# Refining a minibinder against a phage connector protein

The target is a phage gp6-like head-tail connector protein from Acinetobacter.

Target sequence: MPLTVNDVLEKLKFDVDDDTKTYMEFYLEASTEIVQEHVGVKFDPEKKKHQLAIVLLCEYYIKNPAVDKGLQSNGYYLPESVFAILNHDYKPLAI

Starting binder: SKKEEKKEEVEELLEEYFSLVKNFRKSFGDFDDDGTEKTIESLFDLAMEVAEEEMKEIEEEDE

Predicted structure:
Amino acid sequence: MPLTVNDVLEKLKFDVDDDTKTYMEFYLEASTEIVQEHVGVKFDPEKKKHQLAIVLLCEYYIKNPAVDKGLQSNGYYLPESVFAILNHDYKPLAI
Amino acid sequence: SKKEEKKEEVEELLEEYFSLVKNFRKSFGDFDDDGTEKTIESLFDLAMEVAEEEMKEIEEEDE
Repeated sequence: MPLTVNDVLEKLKFDVDDDTKTYMEFYLEASTEIVQEHVGVKFDPEKKKHQLAIVLLCEYYIKNPAVDKGLQSNGYYLPESVFAILNHDYKPLAI
Repeated sequence: SKKEEKKEEVEELLEEYFSLVKNFRKSFGDFDDDGTEKTIESLFDLAMEVAEEEMKEIEEEDE
């Protein structure tokens, strides 16, 4: 199942209300775009590795307002741990 | 022997994903609170699913 806003809120243990959903909807879309751009054609919204990266990014952004402002402006920084998760693939030698 | 190597890879994947999650969340701050503990447990469950998915994909990577 692809991640929904409610799934992210439940995994991060946030309260589910209209304001929190609005914030998380933005972060979920932004985080998904970041992961999709990094992974490219192999991106799969149902793949658990991609979902973990998205959820971690959502937590990172919602807990770091200064990073959120950078994301809105031109922030396209992938945290090192998320980058390591996405690059943790058993077949690394594809061209 | 190959079966033993795959088991060691799964254990290494689990440890690696748990460490990545734990270390990433530490970069936000060093304080634990009640919500943070439940959150890390939820993220560890997802990380276990990631490790299992990755090992299954390795076995299915015929075509």

All structures and binding effects described here are computed predictions, not measurements.

## 1. L13H

The binder's L13, in its first helix, rests against target H88. How does L13H alter the way the binder recognises the target?

Predicted recognition is essentially unchanged. Histidine also meets H88, and although a few contacts elsewhere drop away, either side chain seems to serve. The starting design remains the reference, the best design so far.

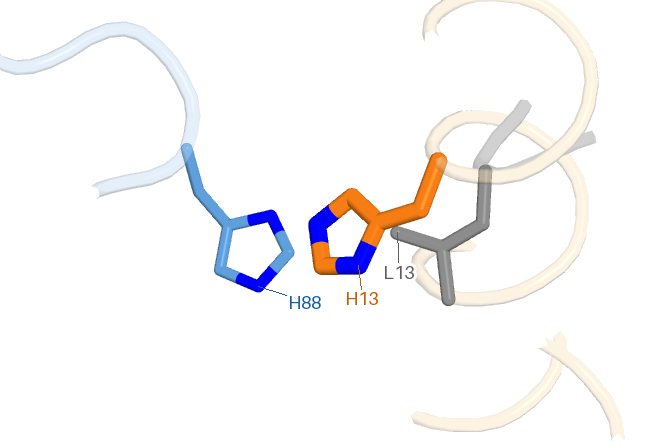
L13H beside target H88, with the old side chain in gray, the new one in orange and the target in blue. The close-ups each come from a single predicted structure, whose polar contacts are dashed; the text goes by what most predictions agree on, which may be fewer bonds.

## 2. F28L

Further along that helix, F28 lies against target E59, Y60 and K63. Will the target be bound less tightly after F28L?

No, it is predicted to be bound about equally tightly. Leucine keeps E59 and Y60 while letting go of K63, which suggests that an aromatic ring is optional here. The substitution is not kept.

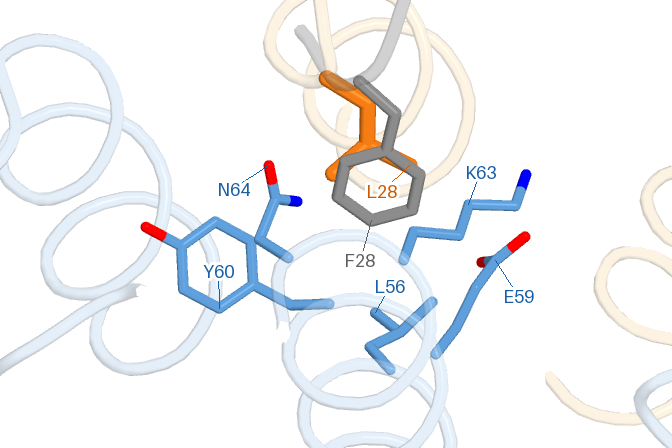
F28L among target L56, E59, Y60, K63 and N64.

## 3. E54K

In the binder's second helix, E54 forms a salt bridge with target K49. How does E54K look for binding?

Very poor: predicted binding deteriorates sharply. The candidate cannot be placed reliably on the target, so its contacts are unknown. A likely cause is that reversing the charge turns attraction into repulsion beside the target's run of lysines, K47 to K49. E54 stays.

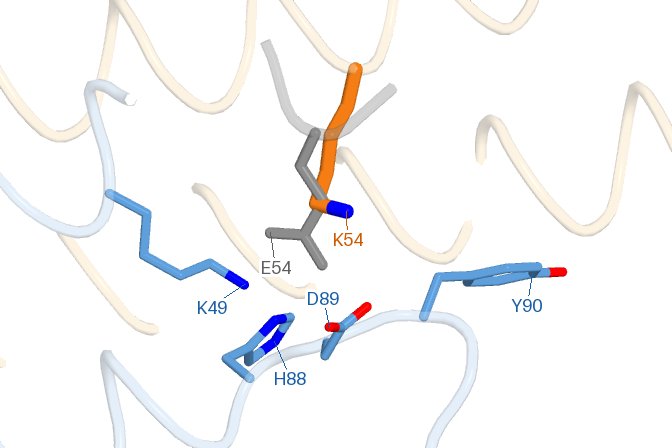
E54K laid onto the reference's pose, near target K49, H88, D89 and Y90.

## 4. E9I

Early in the first helix, binder E9 only grazes target Y90. Is E9I affinity-enhancing, affinity-reducing or affinity-neutral?

The prediction is affinity-enhancing. Isoleucine settles against Y90, probably because its branched hydrocarbon suits an aromatic ring better than a charged carboxylate does. This candidate becomes the reference.

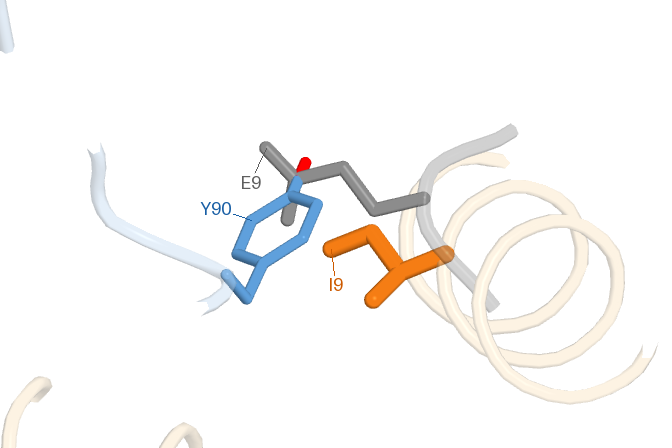
E9I next to target Y90.

## 5. F24L+R25F

Binder F24 nestles among target L56, Y60, P79, S81 and V82. Its neighbour R25 forms a salt bridge with target E59 but also lies near the target's positive K63. How does F24L+R25F alter recognition?

Modelled recognition worsens. L24 keeps only L56 and Y60, and F25 leans on E59 without the salt bridge. Binder Y17 also loses target H88. The smaller side chain at 24 may underfill its site, though this pair cannot separate the two effects. Neither substitution is kept.

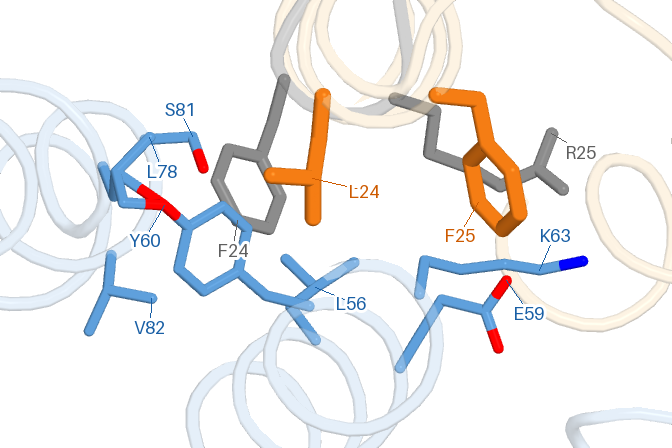
F24L+R25F with target residues including L56, E59, Y60, K63, S81 and V82.

## 6. G35R

G35, in the binder's second helix, has no lasting contact with the target. Will the target be bound less tightly after G35R?

Yes, less tightly, according to the prediction. Yet arginine hydrogen-bonds to the backbone of target L12, lies along target K13 and F14, and forms a salt bridge with target E59. Crowded charge may outweigh these gains: R35 sits near target K63, and binder R25 already pairs with E59. The reference stands.

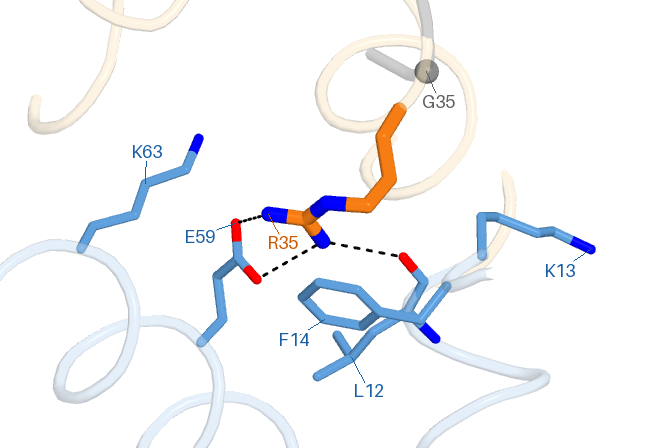
G35R with target L12, K13, F14, E59 and K63.

## 7. R25F+F28L

Binder R25 pairs with target E59 close to target K63, while binder F28 touches both of those and target Y60. How does R25F+F28L look for binding?

Promising: computed binding improves. F25 rests on E59 and L28 on Y60, and the backbones of binder L20 and F24 gain hydrogen bonds to target S81. Removing a positive charge near K63 may help, as may a closer seating of the helix. F28L alone was neutral in an earlier reference, but R25F has not been tried alone, so the credit belongs to the pair. Both join the reference.

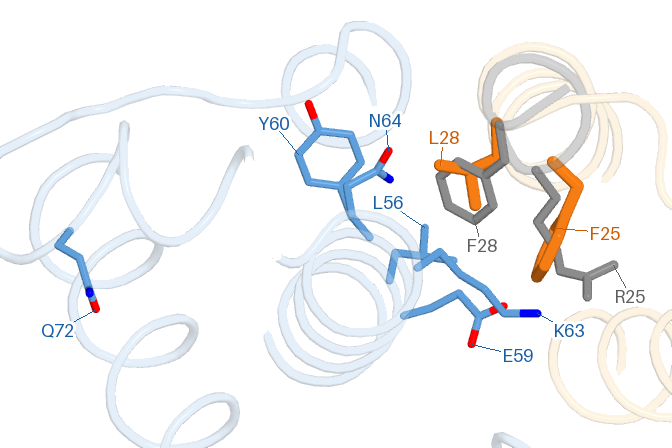
R25F+F28L with target residues including E59, Y60 and K63.

## 8. I9L

Binder I9 sits against target Y90. Does I9L enhance affinity, reduce it or leave it alone?

It is predicted to be affinity-neutral. Leucine makes the same contact, suggesting that Y90 favors a hydrophobic partner without much regard for its branching. The reference keeps I9.

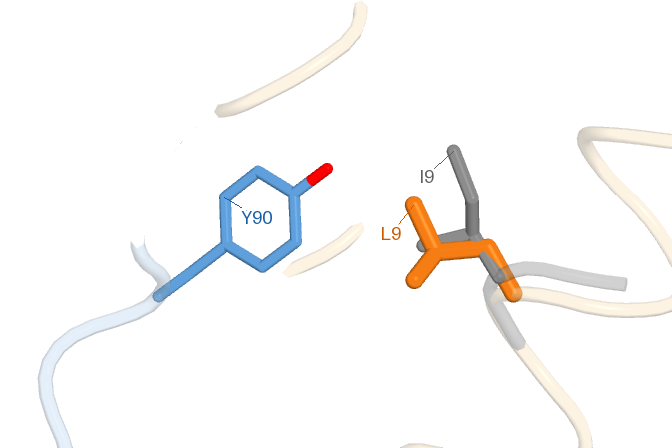
I9L beside target Y90.

## 9. E16L

In the first helix, binder E16 touches target H88 and hydrogen-bonds to it. How does E16L change the way the target is recognised?

Predicted recognition stays about the same. Leucine still touches H88 but cannot make the hydrogen bond, so that bond seems to be worth little, or is offset by nonpolar contact. E16 is retained.

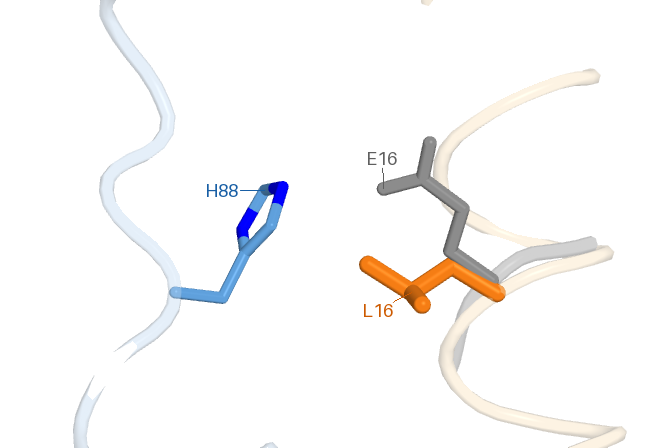
E16L beside target H88.

## 10. Y17L+V21F

Binder Y17 hydrogen-bonds to target K49 and H88 and presses against target I85 and H88. One turn along, binder V21 touches target L52. Will the target be held less tightly after Y17L+V21F?

Yes, far less tightly in the prediction. F21 reaches target L56 as well as L52, but L17 keeps only I85. Binder E16 also parts from H88, and binder I9 from target Y90. Losing the tyrosine plausibly loosens this whole end of the interface, though extra bulk at 21 could contribute. The candidate is set aside.

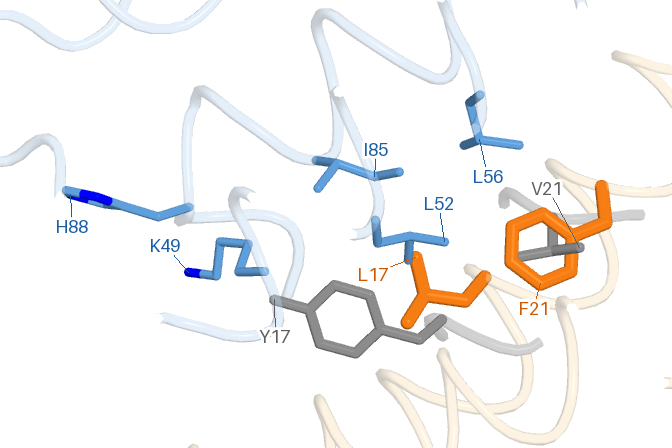
Y17L+V21F among target K49, L52, L56, I85 and H88.

## 11. G35R

Binder G35 still makes no persistent contact in the reference, which now carries F25 and L28. How does G35R look for binding here?

Promising, with predicted binding improved. Arginine makes the same contacts as in candidate 6, with the target's L12 backbone, K13, F14 and E59, and remains near target K63. Binder T36 again gains a hydrogen bond to K63, and binder K38 picks up target K13.

The difference probably lies in the surroundings. With R25 gone, R35 no longer shares E59 with another arginine, and the smaller L28 may also help accommodate it. The same substitution can thus hurt or help depending on its neighbours. This candidate becomes the reference.

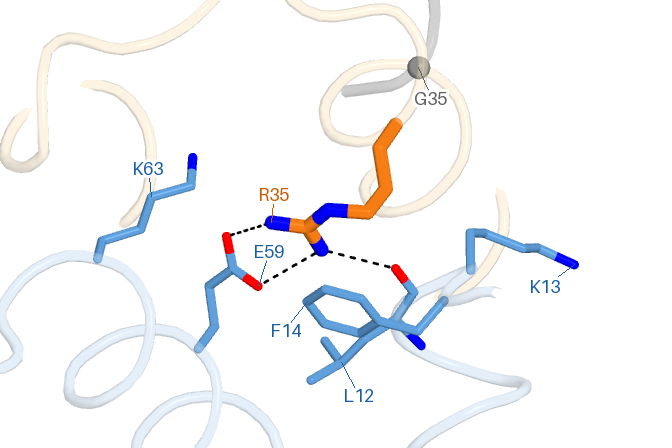
G35R among target L12, K13, F14, E59 and K63.

## 12. F24L+L46F

Binder F24 now contacts target L56, E59, Y60, P79, S81 and V82, with a backbone hydrogen bond to S81. In the second helix, binder L46 touches target K11 and L52. Would you class F24L+L46F as affinity-enhancing, affinity-reducing or affinity-neutral?

It is computed to be strongly affinity-reducing. L24 holds only L56 and P79, and binder Y17 loses target H88. F46 adds target K48 and Q51, but that either fails to make up for the smaller residue at 24 or disturbs the fit itself. Both substitutions are dropped.

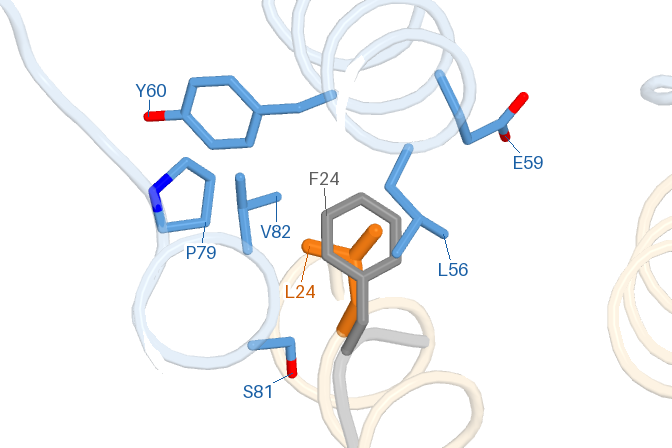
The F24L substitution with target L56, E59, Y60, P79, S81 and V82.

## 13. F24L+K38A

Binder F24 occupies that same site, while K38 in the second helix lies against target K13. What does F24L+K38A do to recognition?

Recognition is predicted to worsen. A38 still touches K13. L24 keeps target L56, P79 and S81, including the backbone hydrogen bond, but loses target E59, Y60 and V82. That points to the missing ring as the likelier cause, although F24L is not isolated. The reference is unchanged.

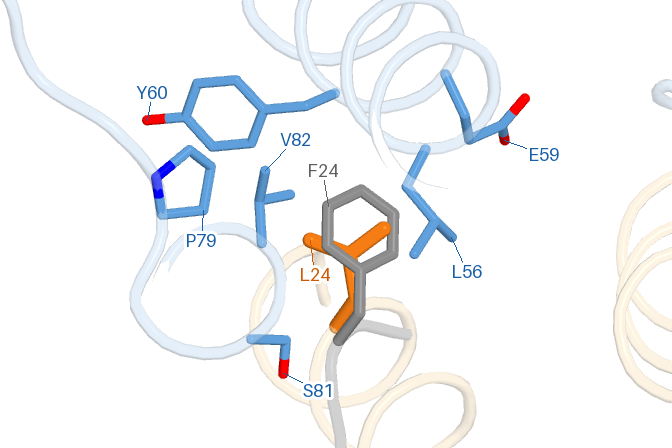
The F24L substitution amid target L56, E59, Y60, P79, S81 and V82.

## 14. D30E+T39A

D30, in the binder's loop, has no regular partner on the target. Binder T39 touches target L12 and hydrogen-bonds to its backbone. Will the target be bound less tightly after D30E+T39A?

No, the modelled binding is about as tight. E30 finds no steady partner either. A39 gives up the hydrogen bond but still touches L12, which binder L43 now contacts too, so the threonine hydroxyl appears dispensable. Neither substitution is carried forward.

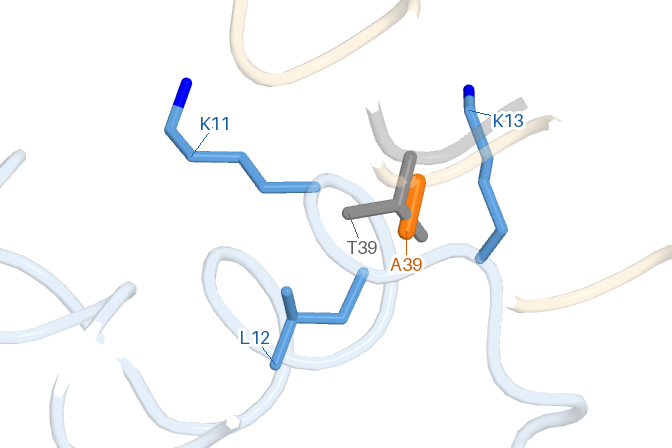
The T39A substitution near target K11, L12 and K13.

## 15. Y17F+F24L

Binder Y17 contacts target K49, I85 and H88, hydrogen-bonding to K49 and H88. Binder F24 spans the site from target L56 and Y60 to V82. How does Y17F+F24L look for binding?

Very poor; computed binding deteriorates greatly. F17 touches only target L52, L24 merely brushes Y60, and binder L20 loses its links to target S81 and A84. Removing the tyrosine hydroxyl and the ring at 24 together probably unseats the first helix, though their shares cannot be told apart. The reference keeps Y17 and F24.

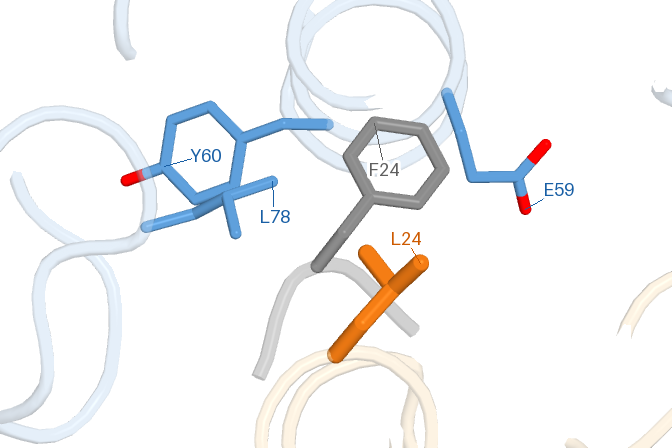
The F24L substitution near target E59, Y60 and L78, with the old binder laid onto the new pose.

## 16. D30E

The binder's loop residue D30 makes no stable contact with the target. Is D30E alone affinity-enhancing, affinity-reducing or affinity-neutral?

Affinity-neutral, the prediction says. Glutamate carries the same charge with slightly more reach, yet still makes no lasting contact. This also suggests that T39A was harmless in candidate 14. D30 stays.

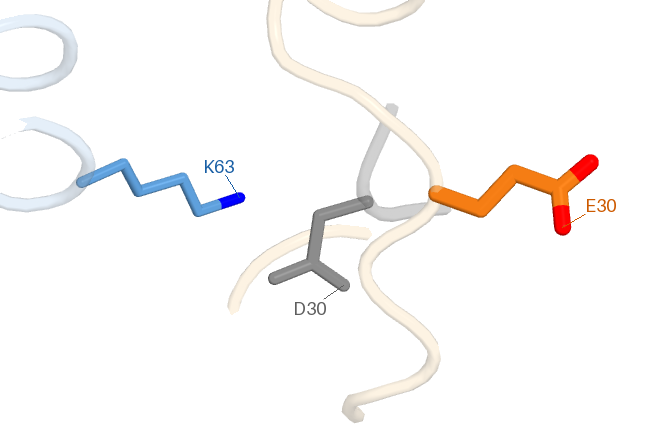
D30E shown with target K63.

## 17. E16A

Binder E16 hydrogen-bonds to target H88. How does E16A alter the way the binder recognises the target?

Computed recognition is much the same. Alanine touches H88 without the bond, and binder E12 comes to rest against target Y90. As with E16L, the glutamate appears unnecessary. The substitution is not adopted.

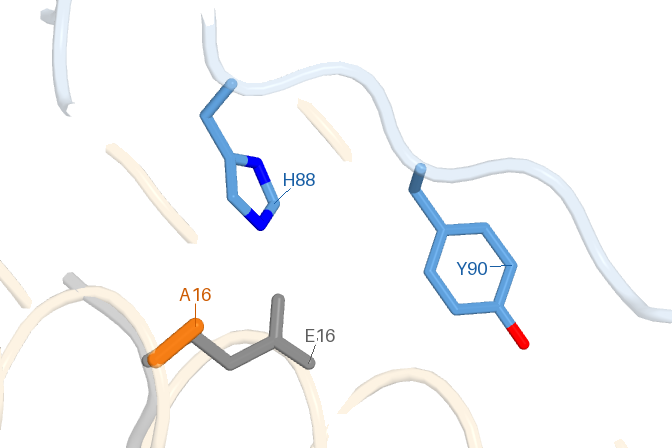
E16A with target H88 and Y90.

## What this target wants

The best design is candidate 11, carrying E9I+R25F+F28L+G35R. It is predicted to bind far better than the start, and its interface is modelled with confidence.

Final binder: SKKEEKKEIVEELLEEYFSLVKNFFKSLGDFDDDRTEKTIESLFDLAMEVAEEEMKEIEEEDE

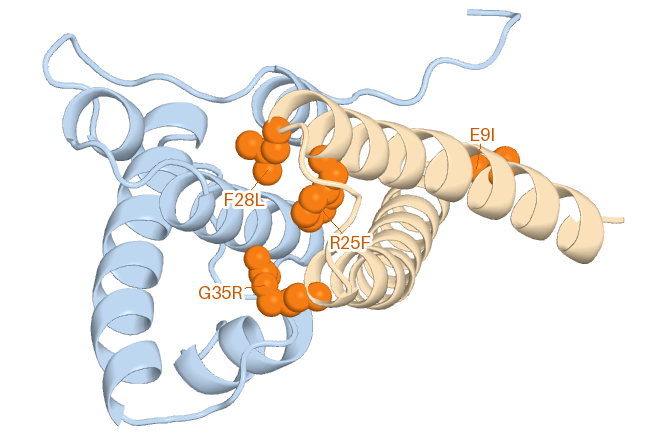
The final complex, with the target in pale blue, the binder in pale orange and the side chains that differ from the start as orange spheres.

The predictions favor aromatic anchors on the binder's first helix: tyrosine at 17, bonding to target K49 and H88, and phenylalanine at 24, filling the site around target L56, Y60, P79 and V82. Every candidate that replaces either fares worse, though always with a second substitution present. They also favor isoleucine or leucine at 9 against target Y90, and the hydrophobic pair F25 and L28 beside target E59 and Y60.

On the second helix, the predictions favor an acidic residue at 54 facing target K49, and arginine at 35 reaching target E59 once F25 and L28 are in place. Binder positions 13, 16, 30 and 39 tolerate the alternatives tried. The things to avoid are trimming the aromatic anchors, putting a positive charge at 54, and adding R35 while R25 and F28 remain.